Side-chain swaps in a minibinder against ferric uptake regulation protein

Target, ferric uptake regulation protein (possibly one domain of it): MIDLVYIAILKANRLRPTTVRLAVLSVMSDYEEGTHFTIEKIFDDLISSGVRKSVGSIYRTLKEFEDSGIVIRHQFDSIGTVYESNTGPDHDHTVCVVCGKIKEFYKPEFDSLRKEVVSESKGRLIKHTQTLYVMCEDCL

Starting 65-residue binder: QSRRRRRRRREARRLLAEAFREVLREYGISEDEIADGEVSSARLRRVVREAFRLYRRLRRRRRRR

The site centers on the target's N-terminus and first helix, where Met1, Ile2, Leu4, Val5, Ala8, Ile9 and Ala12 form a hydrophobic strip ending near Lys11 and Arg14. Nearby lie the target's acidic Asp30, Glu32 and Glu33, and Thr87 in a loop. All three binder helices take part. Every structure and outcome here comes from computational prediction, with nothing measured in an assay. Each mutant is compared with the baseline, the best design up to that point.

Mutant 1. The swaps are L16Y, E31Y and R59Q. Leu16 rests on target Ile2 and Val5, Glu31 lies against target Met1 and Leu4, and Arg59 forms a salt bridge with target Glu33. The mutant comes out far behind in the prediction and is dropped. It has no reliable binding pose to inspect. Crowding by a tyrosine or loss of the salt bridge could contribute.

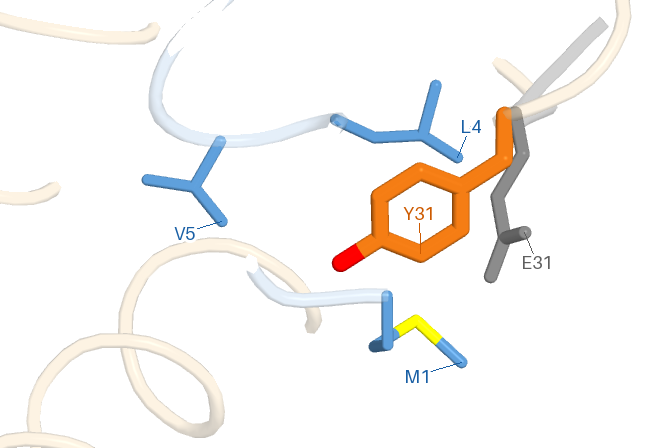
E31Y beside target Met1, Leu4 and Val5, with the old side chain gray, the new one orange and target residues blue. In every panel, a dashed line is a polar contact in that particular model; a bond that most other predictions lack is treated as absent in the text.

Mutant 2. F52Y adds a hydroxyl to a ring that touches target Ile9 and Thr87. It ranks about level, so the baseline stays. Tyr52 keeps both partners, suggesting that the hydroxyl fits but adds little. Elsewhere, binder Arg13 loses contact with target Ile2, and Phe20 with target Met1.

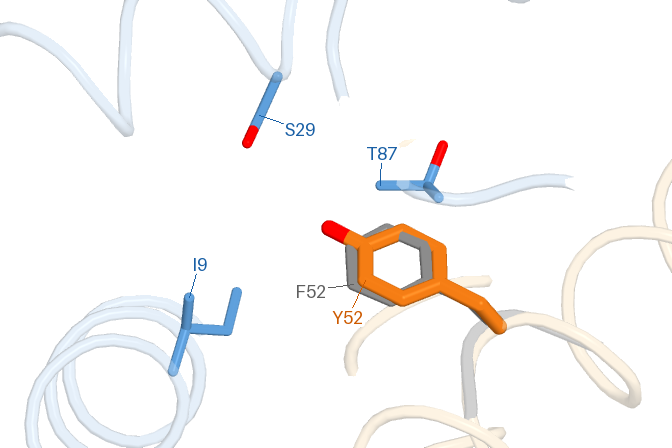
F52Y with target Ile9, Ser29 and Thr87.

Mutant 3. A12R replaces a binder alanine that has no consistent target contact. The swap is predicted to strengthen binding and becomes the baseline. Arg12 hydrogen-bonds to the backbone of target Asp30 and forms a salt bridge with target Glu32. A long, positive side chain probably reaches an acidic patch that alanine cannot.

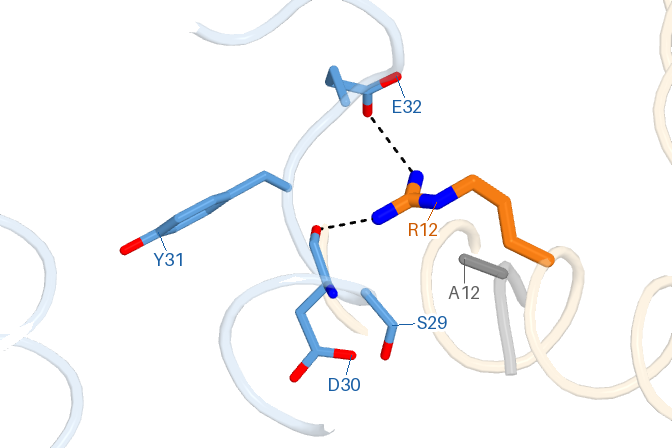
A12R with target Ser29, Asp30, Tyr31 and Glu32.

Mutant 4. R12Y, E31W and R56Y go in together. Arg12 engages target Asp30 and Glu32, Glu31 touches target Met1 and Leu4, and Arg56 hydrogen-bonds to the backbone of target Thr87. The prediction is essentially a tie, and the baseline holds. Tyr12 now lies on target Asp30, Trp31 on Leu4 and Val5, and Tyr56 on Glu33. Binder Phe20 shifts from target Leu4 and Ala8 toward Ile9, while Tyr55 and Arg59 gain hydrogen bonds to the target's Ser29 backbone. The new contacts may offset the lost ones.

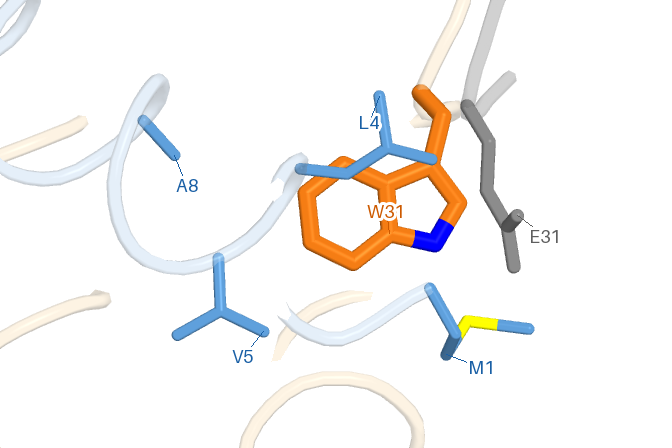
E31W with target Met1, Leu4, Val5 and Ala8.

Mutant 5. The swaps are R13D, L16F and E31K. Arg13 pairs with target Asp30, Leu16 covers target Ile2 and Val5, and Glu31 meets target Met1 and Leu4. This one ranks far lower and is discarded, with no dependable pose. Asp13 would face a like charge, and a ring at 16 may be too bulky, but neither effect is isolated.

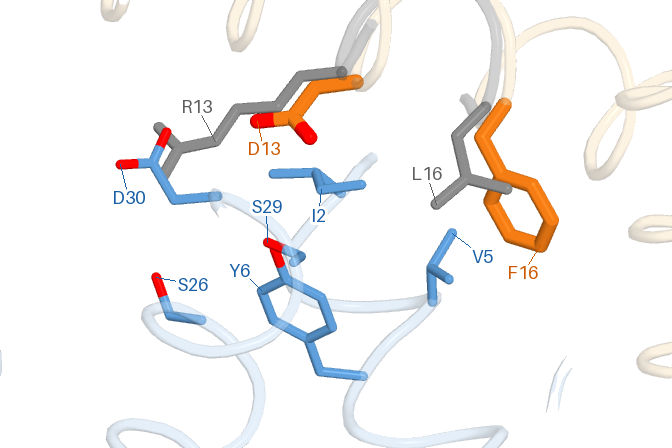
R13D and L16F with target Ile2, Val5, Tyr6, Ser26, Ser29 and Asp30.

Mutant 6. R63E reverses the charge of a residue that only grazes target Glu32. Predicted binding is about unchanged, as is the baseline. Glu63 makes no lasting contact, so this position is probably too peripheral for its charge to matter.

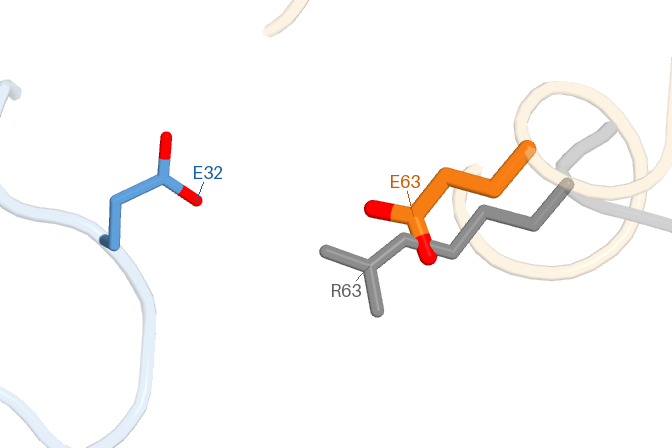
R63E with target Glu32.

Mutant 7. R9K, I34T and R45H are combined. Arg9 leans on target Asp30, and Arg45 hydrogen-bonds to the backbone of target Ala12. Ile34 touches target Leu4 and Ala8 and makes a backbone hydrogen bond with Lys11. The mutant ranks level and is not kept. Lys9 adds a salt bridge to target Asp30, Thr34 retains the isoleucine's contacts, and His45 only brushes target Ala12 and Asn13. Binder Leu16 and Phe20 lose touch with target Ile2 and Leu4, respectively. Threonine's isoleucine-like branching may explain its fit.

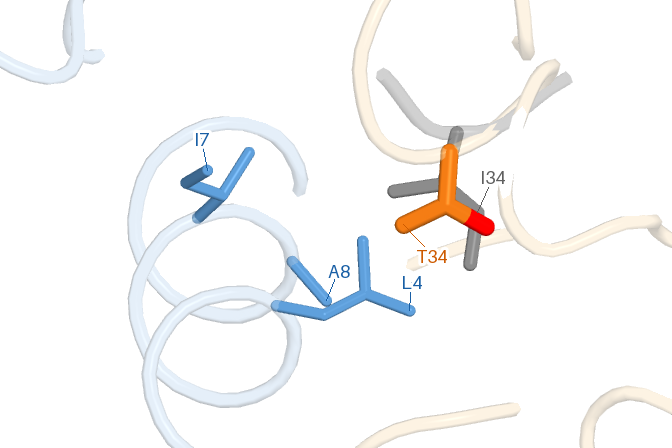
I34T with target Leu4, Ile7 and Ala8.

Mutant 8. E31P alters the helix 2 residue lying against target Met1 and Leu4. It comes out even in the prediction, leaving the baseline in place. Pro31 touches only Leu4, and binder Arg56 picks up target Gly88. The glutamate's charge appears dispensable.

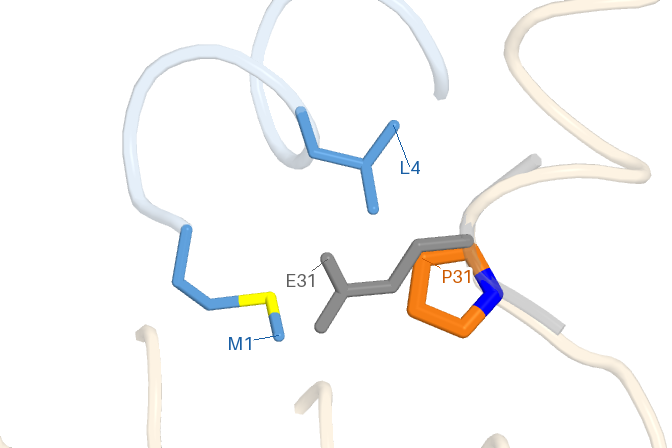
E31P with target Met1 and Leu4.

Mutant 9. This one carries R9A, S41D, R45F and F52D. Arg9 touches target Asp30, Ser41 sits on target Ala12, Arg45 bonds to that alanine's backbone, and Phe52 covers target Ile9 and Thr87. The set is predicted to weaken binding greatly and is dropped. Ala9 still meets target Asp30, but the other three barely reach the target, and binder Ala35 loses its backbone hydrogen bond with target Lys11. Replacing the ring over target Ile9 with a small acid is one plausible cause.

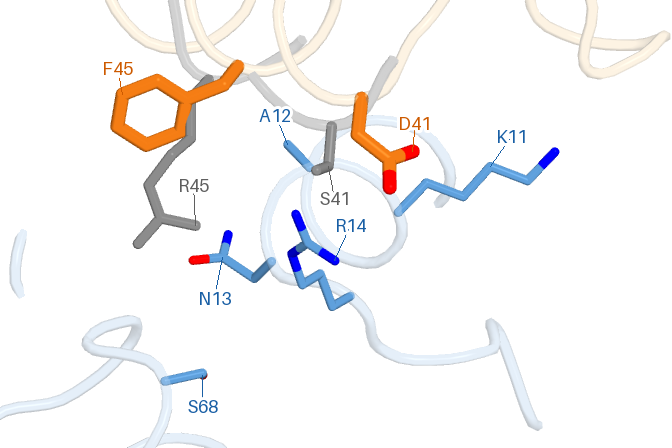
S41D and R45F with target Lys11, Ala12, Asn13, Arg14 and Ser68.

Mutant 10. The swaps are F20P, R45A, V48Q and R59L. Phe20 spans target Met1, Leu4, Val5 and Ala8, and Val48 contacts target Ala8 and Ile9. Arg45 bonds to the target's Ala12 backbone, and Arg59 pairs with target Glu32 in this baseline. The mutant falls far behind in the prediction and is set aside. No trustworthy pose emerges. Proline removes a central ring and may kink helix 1, while glutamine brings a polar group to a greasy surface.

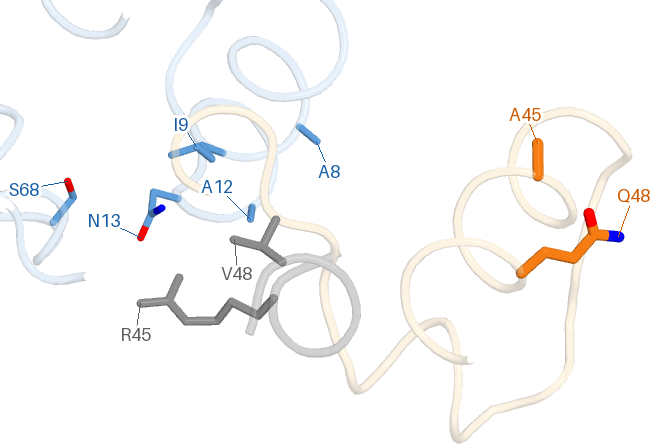
V48Q and R45A, overlaid on the baseline pose, with target Ala8, Ile9, Ala12, Asn13 and Ser68.

Mutant 11. R12H, F20M, R21D and F52L come together. Arg12 engages target Asp30 and Glu32, Phe20 spans the hydrophobic strip, Arg21 touches target Met1, and Phe52 meets target Ile9 and Thr87. It ranks much lower, so the baseline stands. His12 only skims target Ser29 and Asp30, Met20 keeps just Val5, Asp21 stays on Met1, and Leu52 has no stable partner. Hydrophobicity alone may not replace the broad faces of the two rings, though the lost salt bridge could also matter.

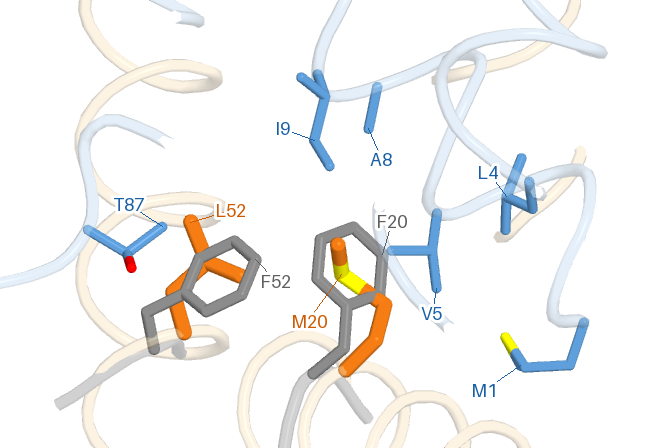
F20M and F52L with target Met1, Leu4, Val5, Ala8, Ile9 and Thr87.

Mutant 12. The swaps are R9Q, R21K, I34V and A51M. Arg9 touches target Asp30, Arg21 target Met1, and Ile34 target Leu4, Ala8 and Lys11, while Ala51 has no regular partner. The mutant comes out ahead in the prediction, and all four swaps enter the baseline. Gln9 adds a hydrogen bond to the target's Asp30 backbone, Met51 reaches target Val5, and Lys21 and Val34 preserve the old contacts. Binder Arg59 also pairs with target Glu33. Extra hydrophobic coverage and the new polar contacts could each help.

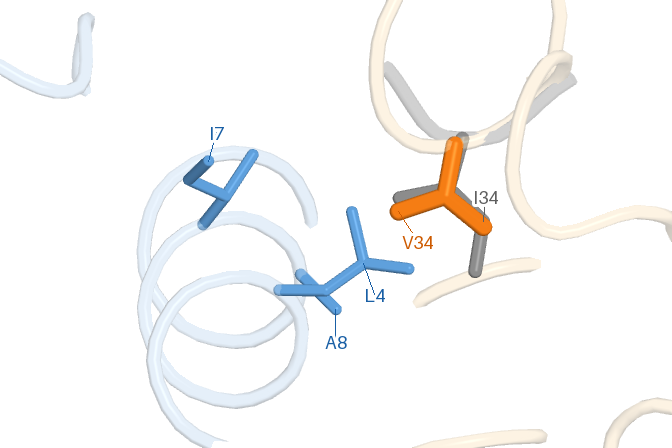
I34V with target Leu4, Ile7 and Ala8.

Mutant 13. R5E, F52Y and Y55Q are combined. Arg5 has no persistent contact, Phe52 lies on target Ile9 and Thr87, and Tyr55 grazes target Glu33. It ranks higher and becomes the baseline. Neither Glu5 nor Gln55 holds onto the target, and Tyr52 keeps only Thr87. Binder Arg56 gains target Glu33, while Val48 loses target Ala8. These contacts do not explain the gain, and F52Y alone was neutral earlier.

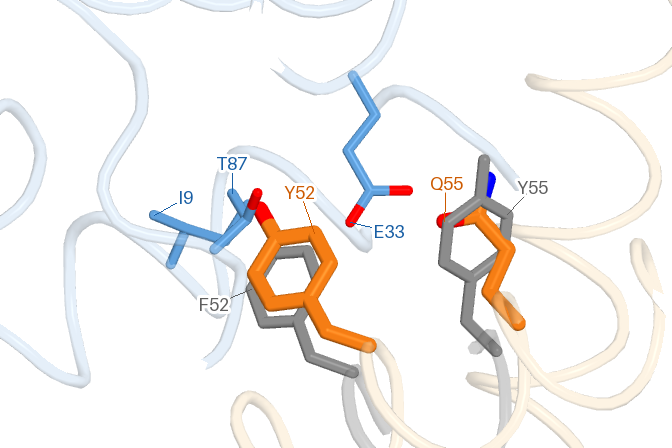
F52Y and Y55Q with target Ile9, Glu33 and Thr87.

Mutant 14. The swaps are Q9I, S41A, V48I and R59L. Gln9 touches target Asp30, and Ser41 sits on target Ala12 and hydrogen-bonds to Arg14. Val48 meets target Ile9, and Arg59 pairs with target Glu33. Predicted binding hardly moves, and the baseline stays. Ile9 of the binder keeps target Asp30, Ala41 fits against target Ala12 and Arg14, Ile48 covers target Ala8 and Ile9, and Leu59 loses contact. Added packing may compensate for the lost polar bonds, or those bonds may count for little.

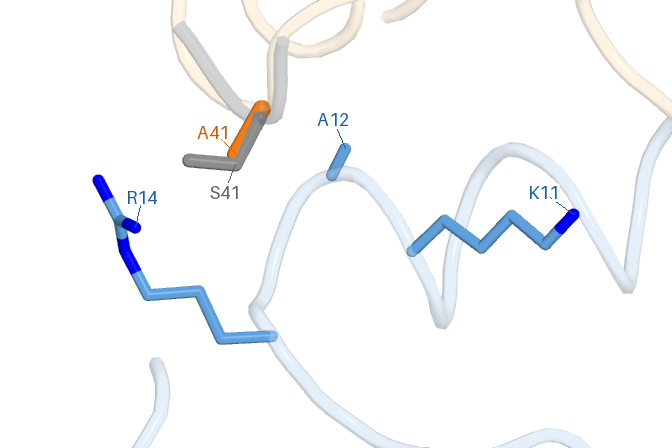
S41A with target Lys11, Ala12 and Arg14.

Mutant 15. This one makes R13F, L44F, V48L and Y52F. Arg13 pairs with target Asp30, Leu44 lies on target Lys11 and Ala12, Val48 on target Ile9, and Tyr52 on target Thr87. The mutant ranks far lower and is dropped, lacking a credible pose. Phe52 served in earlier baselines, so the lost salt bridge or crowding at 44 and 48 seems a likelier cause.

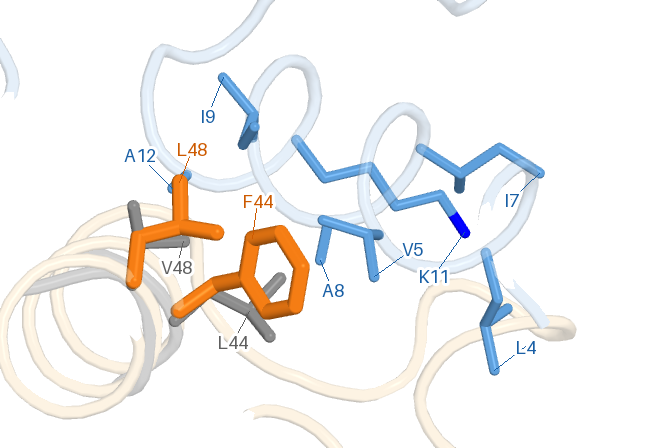
L44F and V48L, overlaid on the baseline pose, with target Leu4, Val5, Ile7, Ala8, Ile9, Lys11 and Ala12.

Mutant 16. The swaps are R8N, E31Y, S41W and R45M. Arg8 grazes target Glu32, and Arg45 grazes target Ala12. Glu31 touches target Met1 and Leu4, and Ser41 contacts target Ala12 and Arg14. The combination is predicted to weaken binding sharply and is not kept. The model finds no convincing pose. Tryptophan may be too large for position 41, where serine and alanine fit, though the other swaps cannot be cleared.

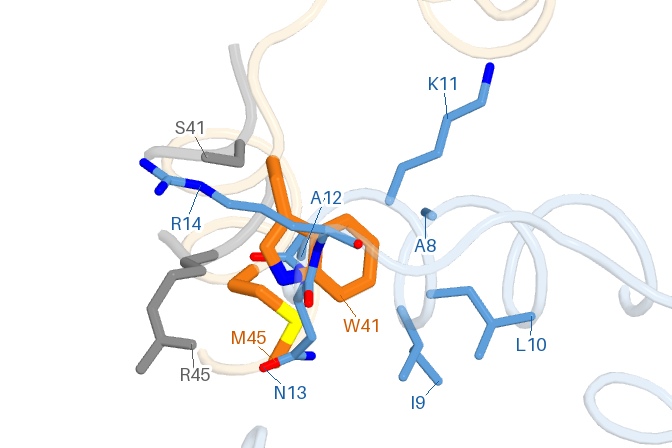
S41W and R45M, overlaid on the baseline pose, with target Ala8, Ile9, Leu10, Lys11, Ala12, Asn13 and Arg14.

The best design overall is mutant 13, which carries R5E, R9Q, A12R, R21K, I34V, A51M, F52Y and Y55Q. It ranks far above the start, and its interface is predicted with confidence.

Its sequence: QSRRERRRQRERRRLLAEAFKEVLREYGISEDEVADGEVSSARLRRVVREMYRLQRRLRRRRRRR

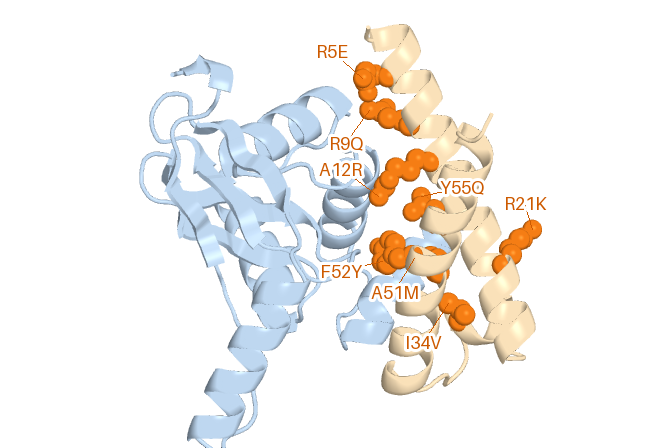
The whole final complex, with the target pale blue, the binder pale orange and side chains that differ from the start as orange spheres.

The predictions favor close hydrophobic coverage of the target's first helix by binder Leu16, Phe20, Leu44 and Met51, with valine or isoleucine at 48. They also favor a branched residue at 34, backbone hydrogen bonds from 34 and 35 to target Lys11, a small residue at 41, and an aromatic ring at 52 near target Thr87.

At the acidic patch they favor binder Arg13 facing target Asp30, with Arg56 and Arg59 near target Glu33, although those two can be replaced in some combinations. Arginine at 12 is the only single swap with a predicted gain, but its contacts are not consistently present in the best design. Binder positions 9 and 63 look permissive, and 31 accepts proline or, in combination, tryptophan.

The predictions argue against rings at 16 or 44, losing the ring at 20 or 52, replacing Arg13, glutamine or leucine at 48, and bulk or negative charge at 41. Each of those was tried only alongside other swaps, so none is individually proven to be the cause.